Minibinder variants against glutamate racemase

A threonine in a surface loop is the landmark of this site on a Terrabacteria glutamate racemase, the enzyme that supplies D-glutamate for the bacterial cell wall. Beside the loop, a strand and a helix form a hydrophobic patch edged with lysines.

Target sequence: MKDNRKIGIIDSGVGGLTVAKEFRRLLPKENVIYLGDNKNVPYGNKKEEEIYYLTKKMIDFLIQRDVKLIAVACNTISSILDRHFLDYTIPIVSIIKPVTDYVDKKRLKSVGVMATKFTIESKTYEKLLNEKDKSLTVVSESCPTLATIIDRGDYESKEIMETINIHMDNILRKTAVKDIILGCTHYPIVLEKFKKISPNINFINPAYEQTLYVDNIIKKLGISGSETNSTFEIFTTGKTGTYLDMIDSLSMKSADRIYEIKEF

Starting minibinder, 79 residues: MYREQSKAEELVLKKLSELIEKLKGGGDINLIVDLYVKNRNILTEEEKEAIIRSIAFHMLYYGFTPEQTEEVVRKIYSR

Here is the predicted structure of the unmutated complex.
């Protein structure tokens, strides 16, 4: 059974291309439509009510384009999915749940989470991880500026290195974790900087686990794609140049089209 | 093909999704069947089928086995 309707990917901005890269690599027969809401970044400092409103517009935009599944790449948006958008017929897949399932299977004694202020304060990672294993020590570190600093595009800046070092110091003072979830789509962009500062830490990128989870679900539901020449389209409230630069930085195959739109 | 969701469809989906999450793969699957059957008379045939697919997704998502999921679908169609 084959279903060539598009998979929608939602992110607050450009960072979700780290997820789109994994979808294109691991699901090459799936057509992908990506939404980035750069006009309204950062989401991590917003009230839940505003995150909900902006997200609903993106979901409805994708529904109108007849997508078969929506992958929510943004961790901040994913942190409200357990209580919002429960009334849509198509699958809406968190980035948080798949990676927490992965961590649970590893039977760790402790795990770190680095994410935006909203994501950390929501307690979504702790809730999901401790529901499965109450003995697991979850150590959270709020990184309120890191995504914004990364968005500036100077990945070699001293500011990025200094900011990562502060947050790594904070989380490692709390416990001797060996595994840290990079709970924001921007953070894998500078993964090599994280590894340089803390080479003995296993950094977990949720994008891979979300992609594997989506693959498993579409197979079980009988809606896998079969496109030999699959499409990749981007709609953004930001600038085409920002997306082209990130595509190049991630060594991704280029998008077929990038649409600049005023709003979703 | 795009179809707008009705208010009835949204209400029934929300109830089912909340129940399935609460059961977390460990509860009585007949509760899912009973809730769907109780509410399906306010749905069109197209809406009924869409909700059955959504039940299957949510059950798999929240830790039910494929076998449990198939049994729920089978019981829905038999009632």
């Amino acid at each position: 059974m084959k279903d060539n309707r598009k998979i929608g990917i939602i992110d607050s901005g450009v960072g979700g291309l780290t997820v789109a890269k994994e979808f294109r690599r691991l699901l090459p027969k799936e057509n992908v439509i990506y939404l980035g809401d750069n006009k309204n970044v950062p989401y991590g400092n917003k009230k839940e009510e505003e995150i909900y409103y902006l997200t609903k517009k993106m979901i409805d935009f994708l529904i109108q384009r007849d997508v078969k599944l929506i992958a929510v790449a943004c961790n901040t948006i994913s942190s409200i999915l357990d209580r919002h958008f429960l009334d849509y017929t198509i699958p809406i897949v968190s980035i948080i749940k798949p990676v927490t399932d992965y961590v649970d299977k590893k039977r760790l004694k402790s795990v770190g989470v680095m994410a935006t202020k909203f994501t950390i304060e929501s307690k979504t990672y702790e809730k999901l991880l401790n529901e499965k294993d109450k003995s697991l020590t979850v150590v959270s570190e709020s990184c309120p500026t890191l995504a914004t600093i990364i968005d500036r595009g100077d990945y070699e800046s001293k500011e990025i290195m200094e900011t990562i070092n502060i947050h790594m110091d904070n989380i490692l003072r709390k416990t001797a974790v060996k595994d840290i979830i990079l709970g924001c789509t921007h953070y894998p962009i500078v993964l090599e900087k994280f590894k340089k500062i803390s080479p003995n830490i296993n950094f977990i990128n949720p994008a891979y686990e979300q992609t594997l989870y989506v693959d498993n679900i579409i197979k079980k539901l009988g809606i896998s794609g079969s496109e030999t020449n699959s499409t990749f389209e981007i709609f953004t409230t930001g600038k085409t140049g920002t997306y082209l630069d990130m595509i190049d930085s991630l060594s991704m195959k280029s998008a077929d089209r990038i649409y600049e739109i005023k709003e979703f | 093909m795009y179809r707008e969701q009705s208010k009835a469809e949204e209400l029934v989906l929300k109830k089912l999704s909340e129940l399935i999450e609460k059961l977390k793969g460990g509860g009585d699957i007949n509760l899912i069947v009973d809730l769907y059957v109780k509410n399906r008379n306010i749905l069109t045939e197209e809406e009924k089928e869409a909700i059955i697919r959504s039940i299957a997704f949510h059950m798999l998502y929240y830790g039910f086995t494929p076998e449990q999921t198939e049994e729920v679908v089978r019981k829905i169609y038999s009632r």

All structures and binding outcomes described here are computed, not measured. At the start, the binder's N-terminal loop and helix 1 lie along the target loop from L86 to that threonine, T89, while helix 3 covers the patch at target P91, V93, I217 and L221. Each trial edits the parent sequence, meaning the best binder so far, and is compared with it.

Trial 1, Y2K+Q5L, is predicted to weaken binding greatly. In the parent, binder Y2 rests against target I63 and Q64, while Q5 hydrogen-bonds to the backbone of target D87 and T89. The variant cannot be placed reliably on the target, so its contacts are unknown. Leucine cannot make glutamine's side-chain hydrogen bonds and lysine lacks tyrosine's ring, so either edit could be responsible.

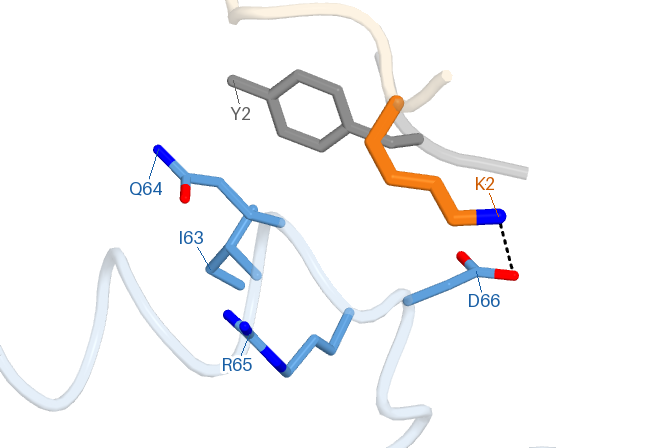
Y2K near target I63, Q64 and D66, with the old side chain in gray, the new one in orange and target residues in blue. Each close-up shows one of several predicted models, with close polar atoms joined by dashes; a bond that most other predictions lack is treated as absent in the text.

In trial 2, L13A ranks far higher and becomes the parent sequence. The helix 1 leucine lay against target D87, Y88 and T89, whereas alanine touches only D87. Binder K14 now packs against target L86 and D87, and S17 against L86, although A50 leaves target T89. Leucine may have fitted awkwardly, keeping the next turn of the helix from settling onto the loop.

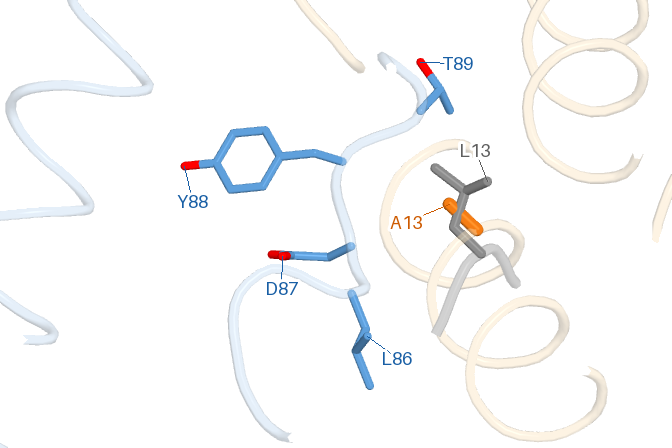
L13A beside target L86, D87, Y88 and T89.

Trial 3 tests M1S+A13I, which ranks about level with the parent and is not kept. Binder residue 1 goes from no consistent contact to grazing target D66. I13 reaches target D87, Y88 and T89, as leucine did, and binder S54 gains a hydrogen bond to the T89 backbone, but helix 1 gives up other packing on L86 and T89. Since isoleucine is as large as leucine, the earlier difficulty probably lies in shape more than size.

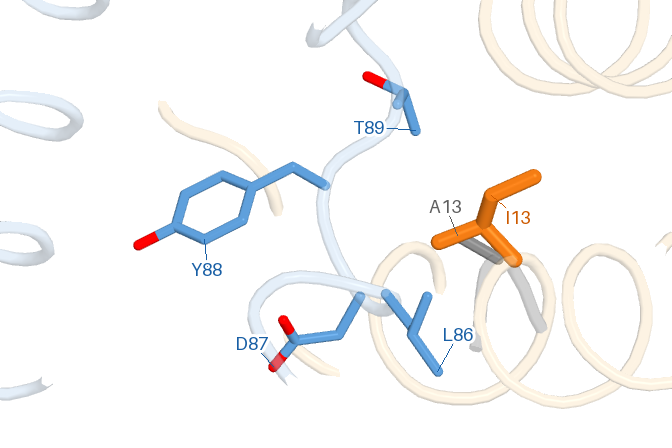
A13I beside target L86, D87, Y88 and T89.

With Q5H, trial 4 is expected to give a much weaker binder. Glutamine's hydrogen bonds to target D87 and T89 disappear, and histidine only brushes I63, Y88 and T89. Binder S17 also stops packing on target L86. Histidine can form hydrogen bonds, but its rigid ring presumably cannot meet the loop backbone as a flexible amide does.

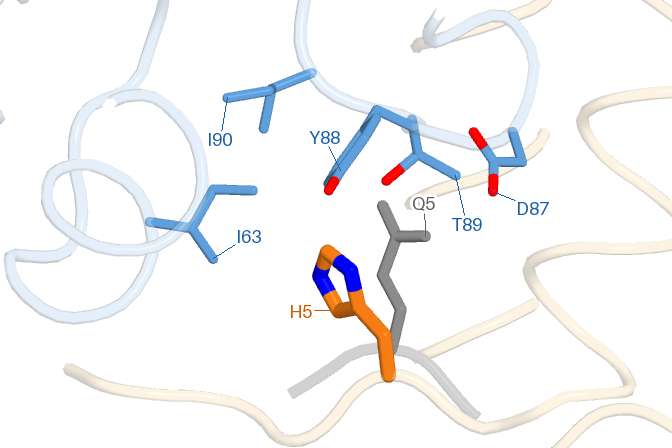
Q5H with target I63, D87, Y88 and T89.

K24H, in trial 5, leaves predicted binding essentially unchanged, and the parent stays. The lysine, in a binder loop, forms a salt bridge with target E131, which the shorter, mostly neutral histidine hardly reaches. That ion pair seems to be worth little, perhaps because water competes for both charges.

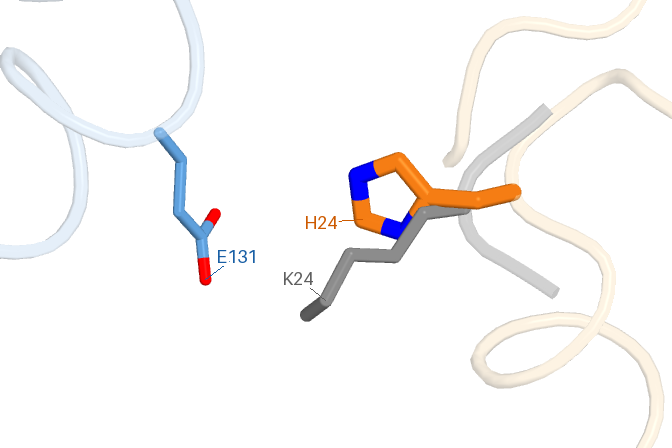
K24H opposite target E131.

Trial 6, E10R+P66D, is predicted to strengthen binding, and both edits are carried forward. On helix 1, E10 placed a negative charge near target D87, and arginine turns that into a salt bridge. On helix 4, P66 scarcely met target K220, whereas the new aspartate packs against it and pairs with its charge. Smaller shifts follow: binder Q5 trades a hydrogen bond to target T89 for packing, I51 meets T89, and Y61 loses target V93 and S94. Better charge matching is the likely cause, though the trial cannot divide the credit.

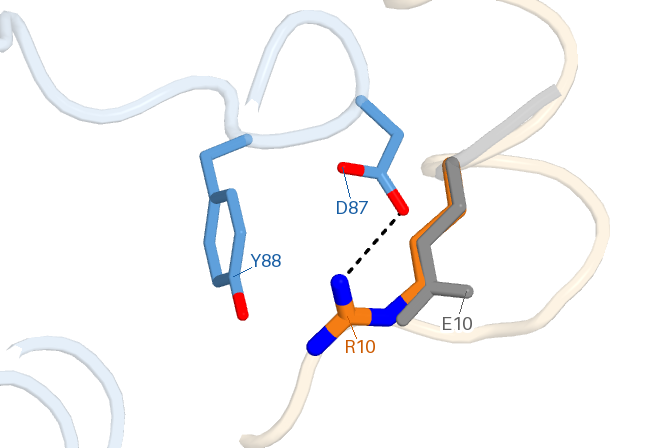
E10R beside target D87 and Y88.

Trial 7 makes the edit Q5N and ranks lower. Asparagine keeps the amide but is one carbon shorter. The hydrogen bonds to the backbone of target D87 and T89 go, as does the packing on Y88, leaving a faint touch on T89. Binder E9 also loses its hydrogen bond to T89. An amide here apparently needs glutamine's reach.

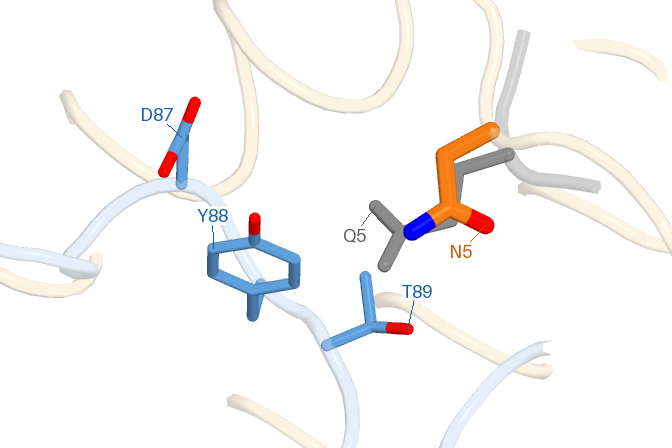
Q5N with target D87, Y88 and T89.

In trial 8, M1N makes no appreciable difference to the ranking and is set aside. Both residues hydrogen-bond to target D66 through their own backbone, which would explain why the side chain matters little.

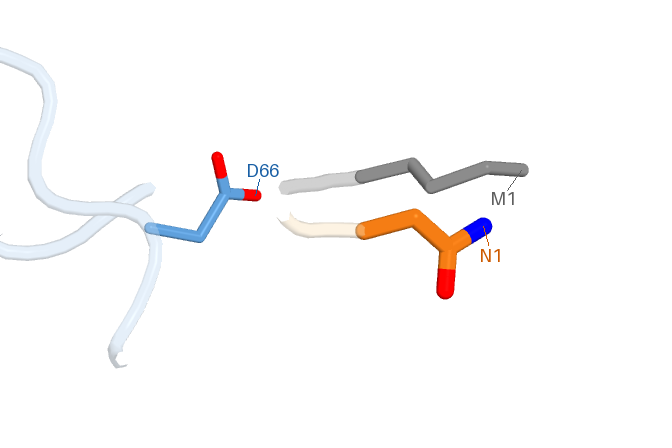
M1N near target D66.

The E9L+D66N variant of trial 9 is expected to be a weaker binder. On helix 1, leucine still lies against target T89 but lacks glutamate's hydrogen bond to it, and binder Q5 and I51 lose their packing there. At binder position 66, asparagine replaces the salt bridge to target K220 with a neutral hydrogen bond. Each edit gives up a polar interaction, and either or both may account for the drop.

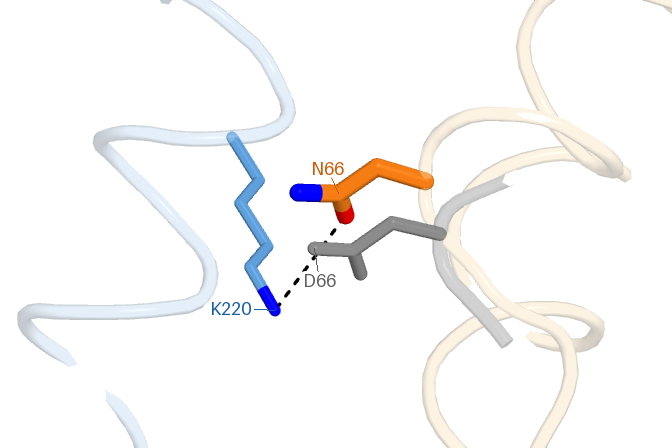
Binder edit D66N opposite target K220.

Trial 10, M1R, ranks alongside the parent, which is retained. The backbone hydrogen bond to target D66 gives way to a marginal contact, and arginine forms no salt bridge despite the nearby acid. The chain end may be too mobile to hold one.

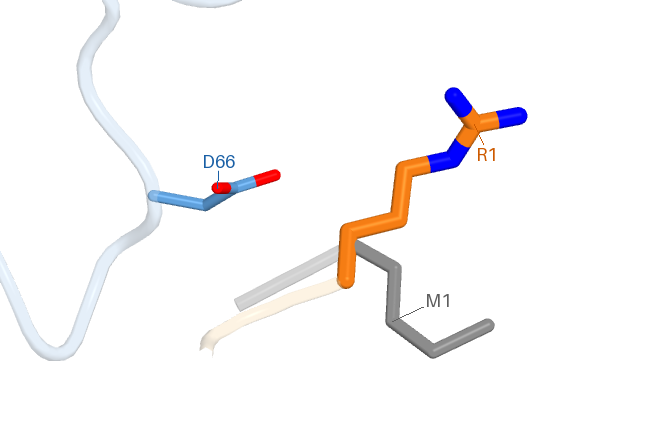
M1R near target D66.

For trial 11, S54Y, the prediction is weaker binding. This helix 3 position packs against target T89 with either side chain. Binder I51 loses T89, while Y61 regains target V93 and S94. These contacts do not clearly explain the result, though a bulky ring may be hard to accommodate so near the loop.

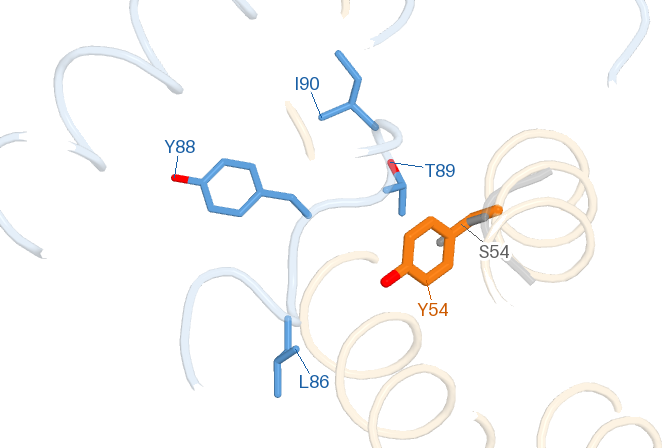
S54Y with target L86, Y88, T89 and I90.

Trial 12 combines S17M+F57W and ranks lower. On helix 1, methionine touches target L86 but cannot keep serine's hydrogen bond to its backbone. On helix 3, tryptophan retains phenylalanine's contacts with target P91, V93 and I217 and adds I92. At target T89, binder S54 gains a hydrogen bond and I51 loses contact. The missing serine bond or the fit of the larger ring could outweigh the additions, but the edits are not tested separately.

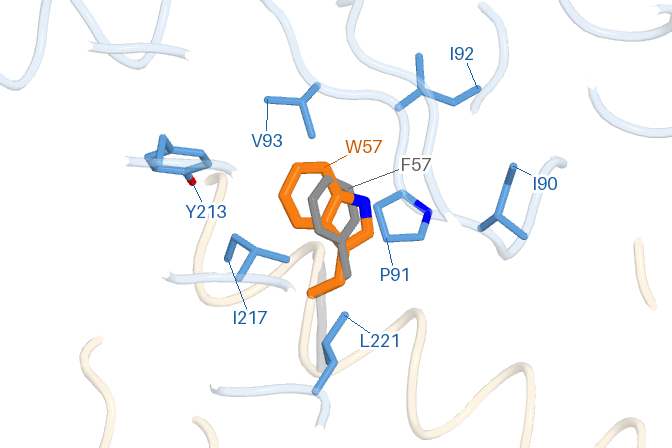
F57W among target P91, I92, V93 and I217.

In trial 13, A56Q+L60K is predicted to weaken binding sharply. In the parent's helix 3, A56 grazes target L221 and L60 sits against I217 and K220. In the variant the binder shifts on the target: Q56 finds no lasting partner, and K60 forms a salt bridge with target E49. Binder Y61 loses its packing on target Y213, and binder D66 its packing on K220. A charge on the hydrophobic patch plausibly drives the shift, although Q56 may contribute.

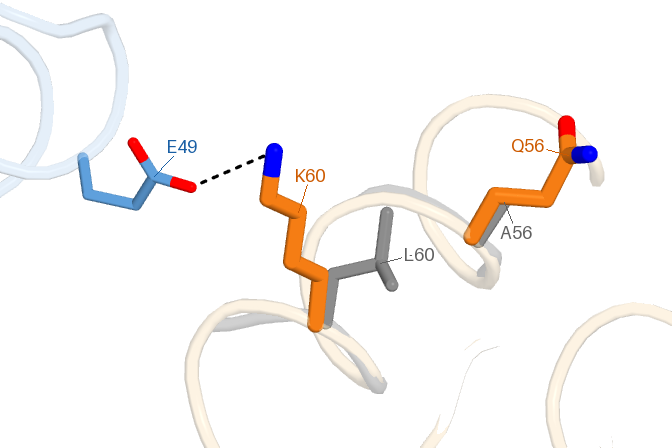
A56Q+L60K with target E49, the old binder superimposed on the new pose.

Trial 14, Q5S+Y61W, is expected to bind about as well as the parent and is not adopted. Serine keeps none of glutamine's contacts with the target loop. On helix 3, tryptophan preserves tyrosine's packing on target K97 and Y213, extends to V93 and S94, and hydrogen-bonds to K97 through its backbone. A gain at 61 may offset a loss at 5, but serine could also simply be better tolerated than the other replacements.

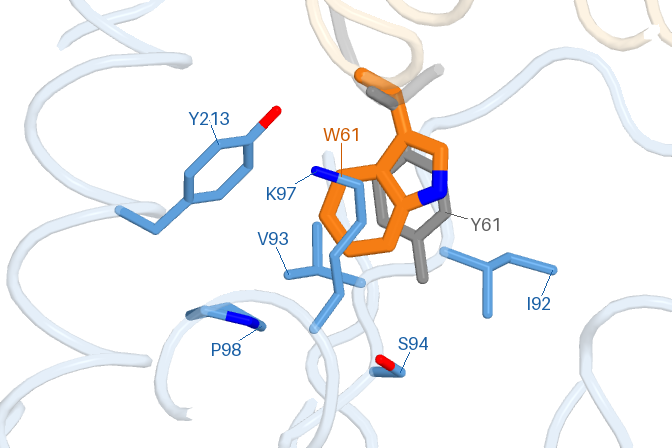
Y61W among target V93, S94, K97 and Y213.

E18P+Y61R, the pair in trial 15, ranks lower. Binder E18 only skims target L86, and proline makes no stable contact, but neighbouring S17 loses its hydrogen bond to the L86 backbone. Arginine exchanges tyrosine's packing on target K97 and Y213 for glancing contacts with those residues, L81 and D82. Proline may distort helix 1, and arginine may be a poor substitute for a ring beside a lysine.

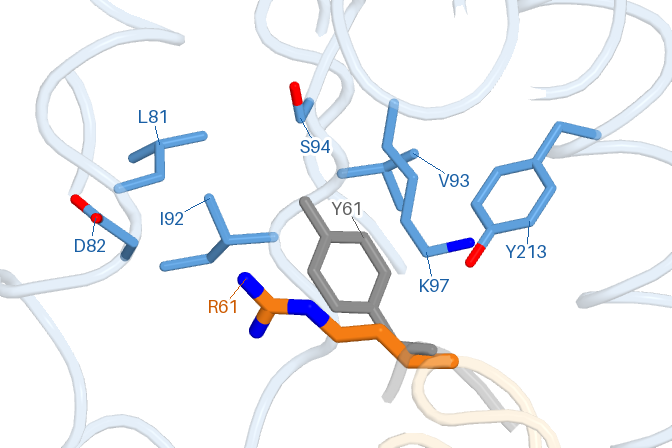
Y61R with target L81, D82, K97 and Y213.

Trial 16 introduces R53K, with no real change in predicted binding, so the parent stands. Arginine and lysine at this helix 3 position both make only slight contact with target L221. One long, positive side chain seems to offer that leucine as little as the other.

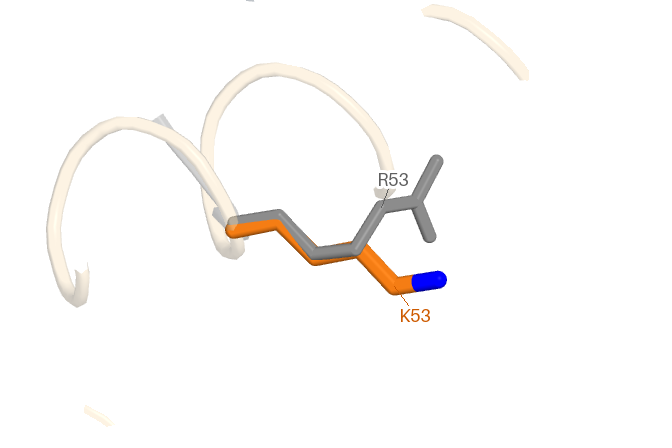
R53K, with no target residue near enough to be drawn.

Trial 17, R53F, is predicted to strengthen binding and is kept. Where arginine merely grazed target L221, phenylalanine packs against P91, L221 and I223. Binder A50 replaces I51 against target T89, and Y61 recovers its packing on V93 and its hydrogen bond to the S94 backbone. The ring probably helps by covering hydrophobic surface that neither charged residue used.

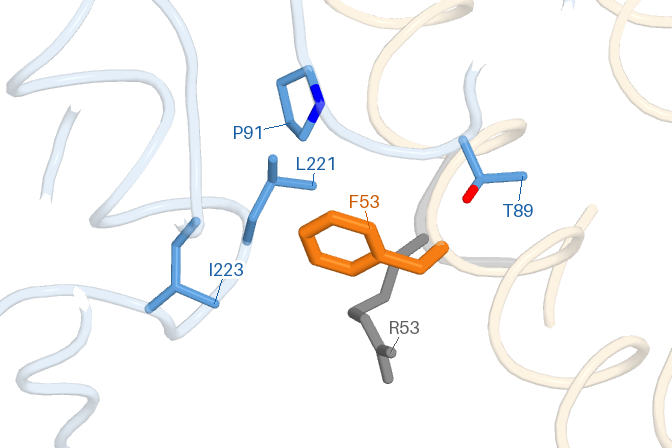
R53F with target T89, P91, L221 and I223.

The best design overall carries E10R+L13A+R53F+P66D. It ranks far higher than the start, and its interface is predicted with confidence.

Final sequence: MYREQSKAERLVAKKLSELIEKLKGGGDINLIVDLYVKNRNILTEEEKEAIIFSIAFHMLYYGFTDEQTEEVVRKIYSR

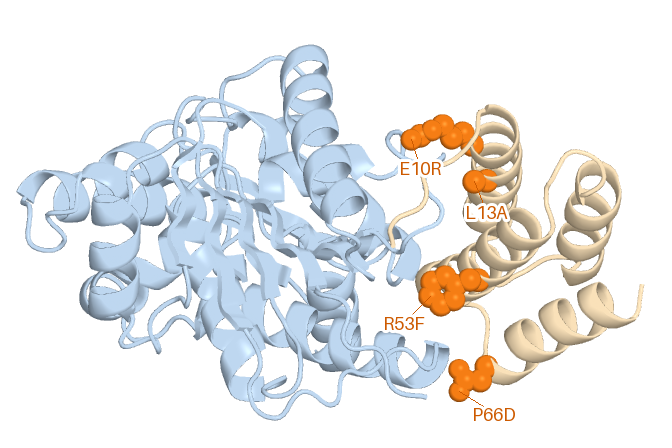
The final complex, with the target in pale blue, the binder in pale orange and side chains that differ from the start as orange spheres.

Along the target loop from L86 to T89, the predictions favor polar side chains that can reach their hydrogen-bond partners. Binder Q5 is the clearest case, with support for E9 and S17 coming only from paired edits. Alanine is preferred to leucine at binder position 13, where isoleucine also appears tolerated, and serine to tyrosine at 54. Over the hydrophobic patch, the predictions favor aromatic rings at binder positions 53, 57 and 61 and leucine at 60. They also favor, as a pair, binder R10 near target D87 and binder D66 near target K220, although only the latter salt bridge persists in the final model.

Binder positions 1 and 24 appear indifferent to the edits tried. The predictions argue against histidine or asparagine at 5, leucine at 13 and tyrosine at 54. Less certainly, because the evidence comes from combined edits, they also discourage positive charge at 60 or 61, tryptophan at 57 and proline within helix 1.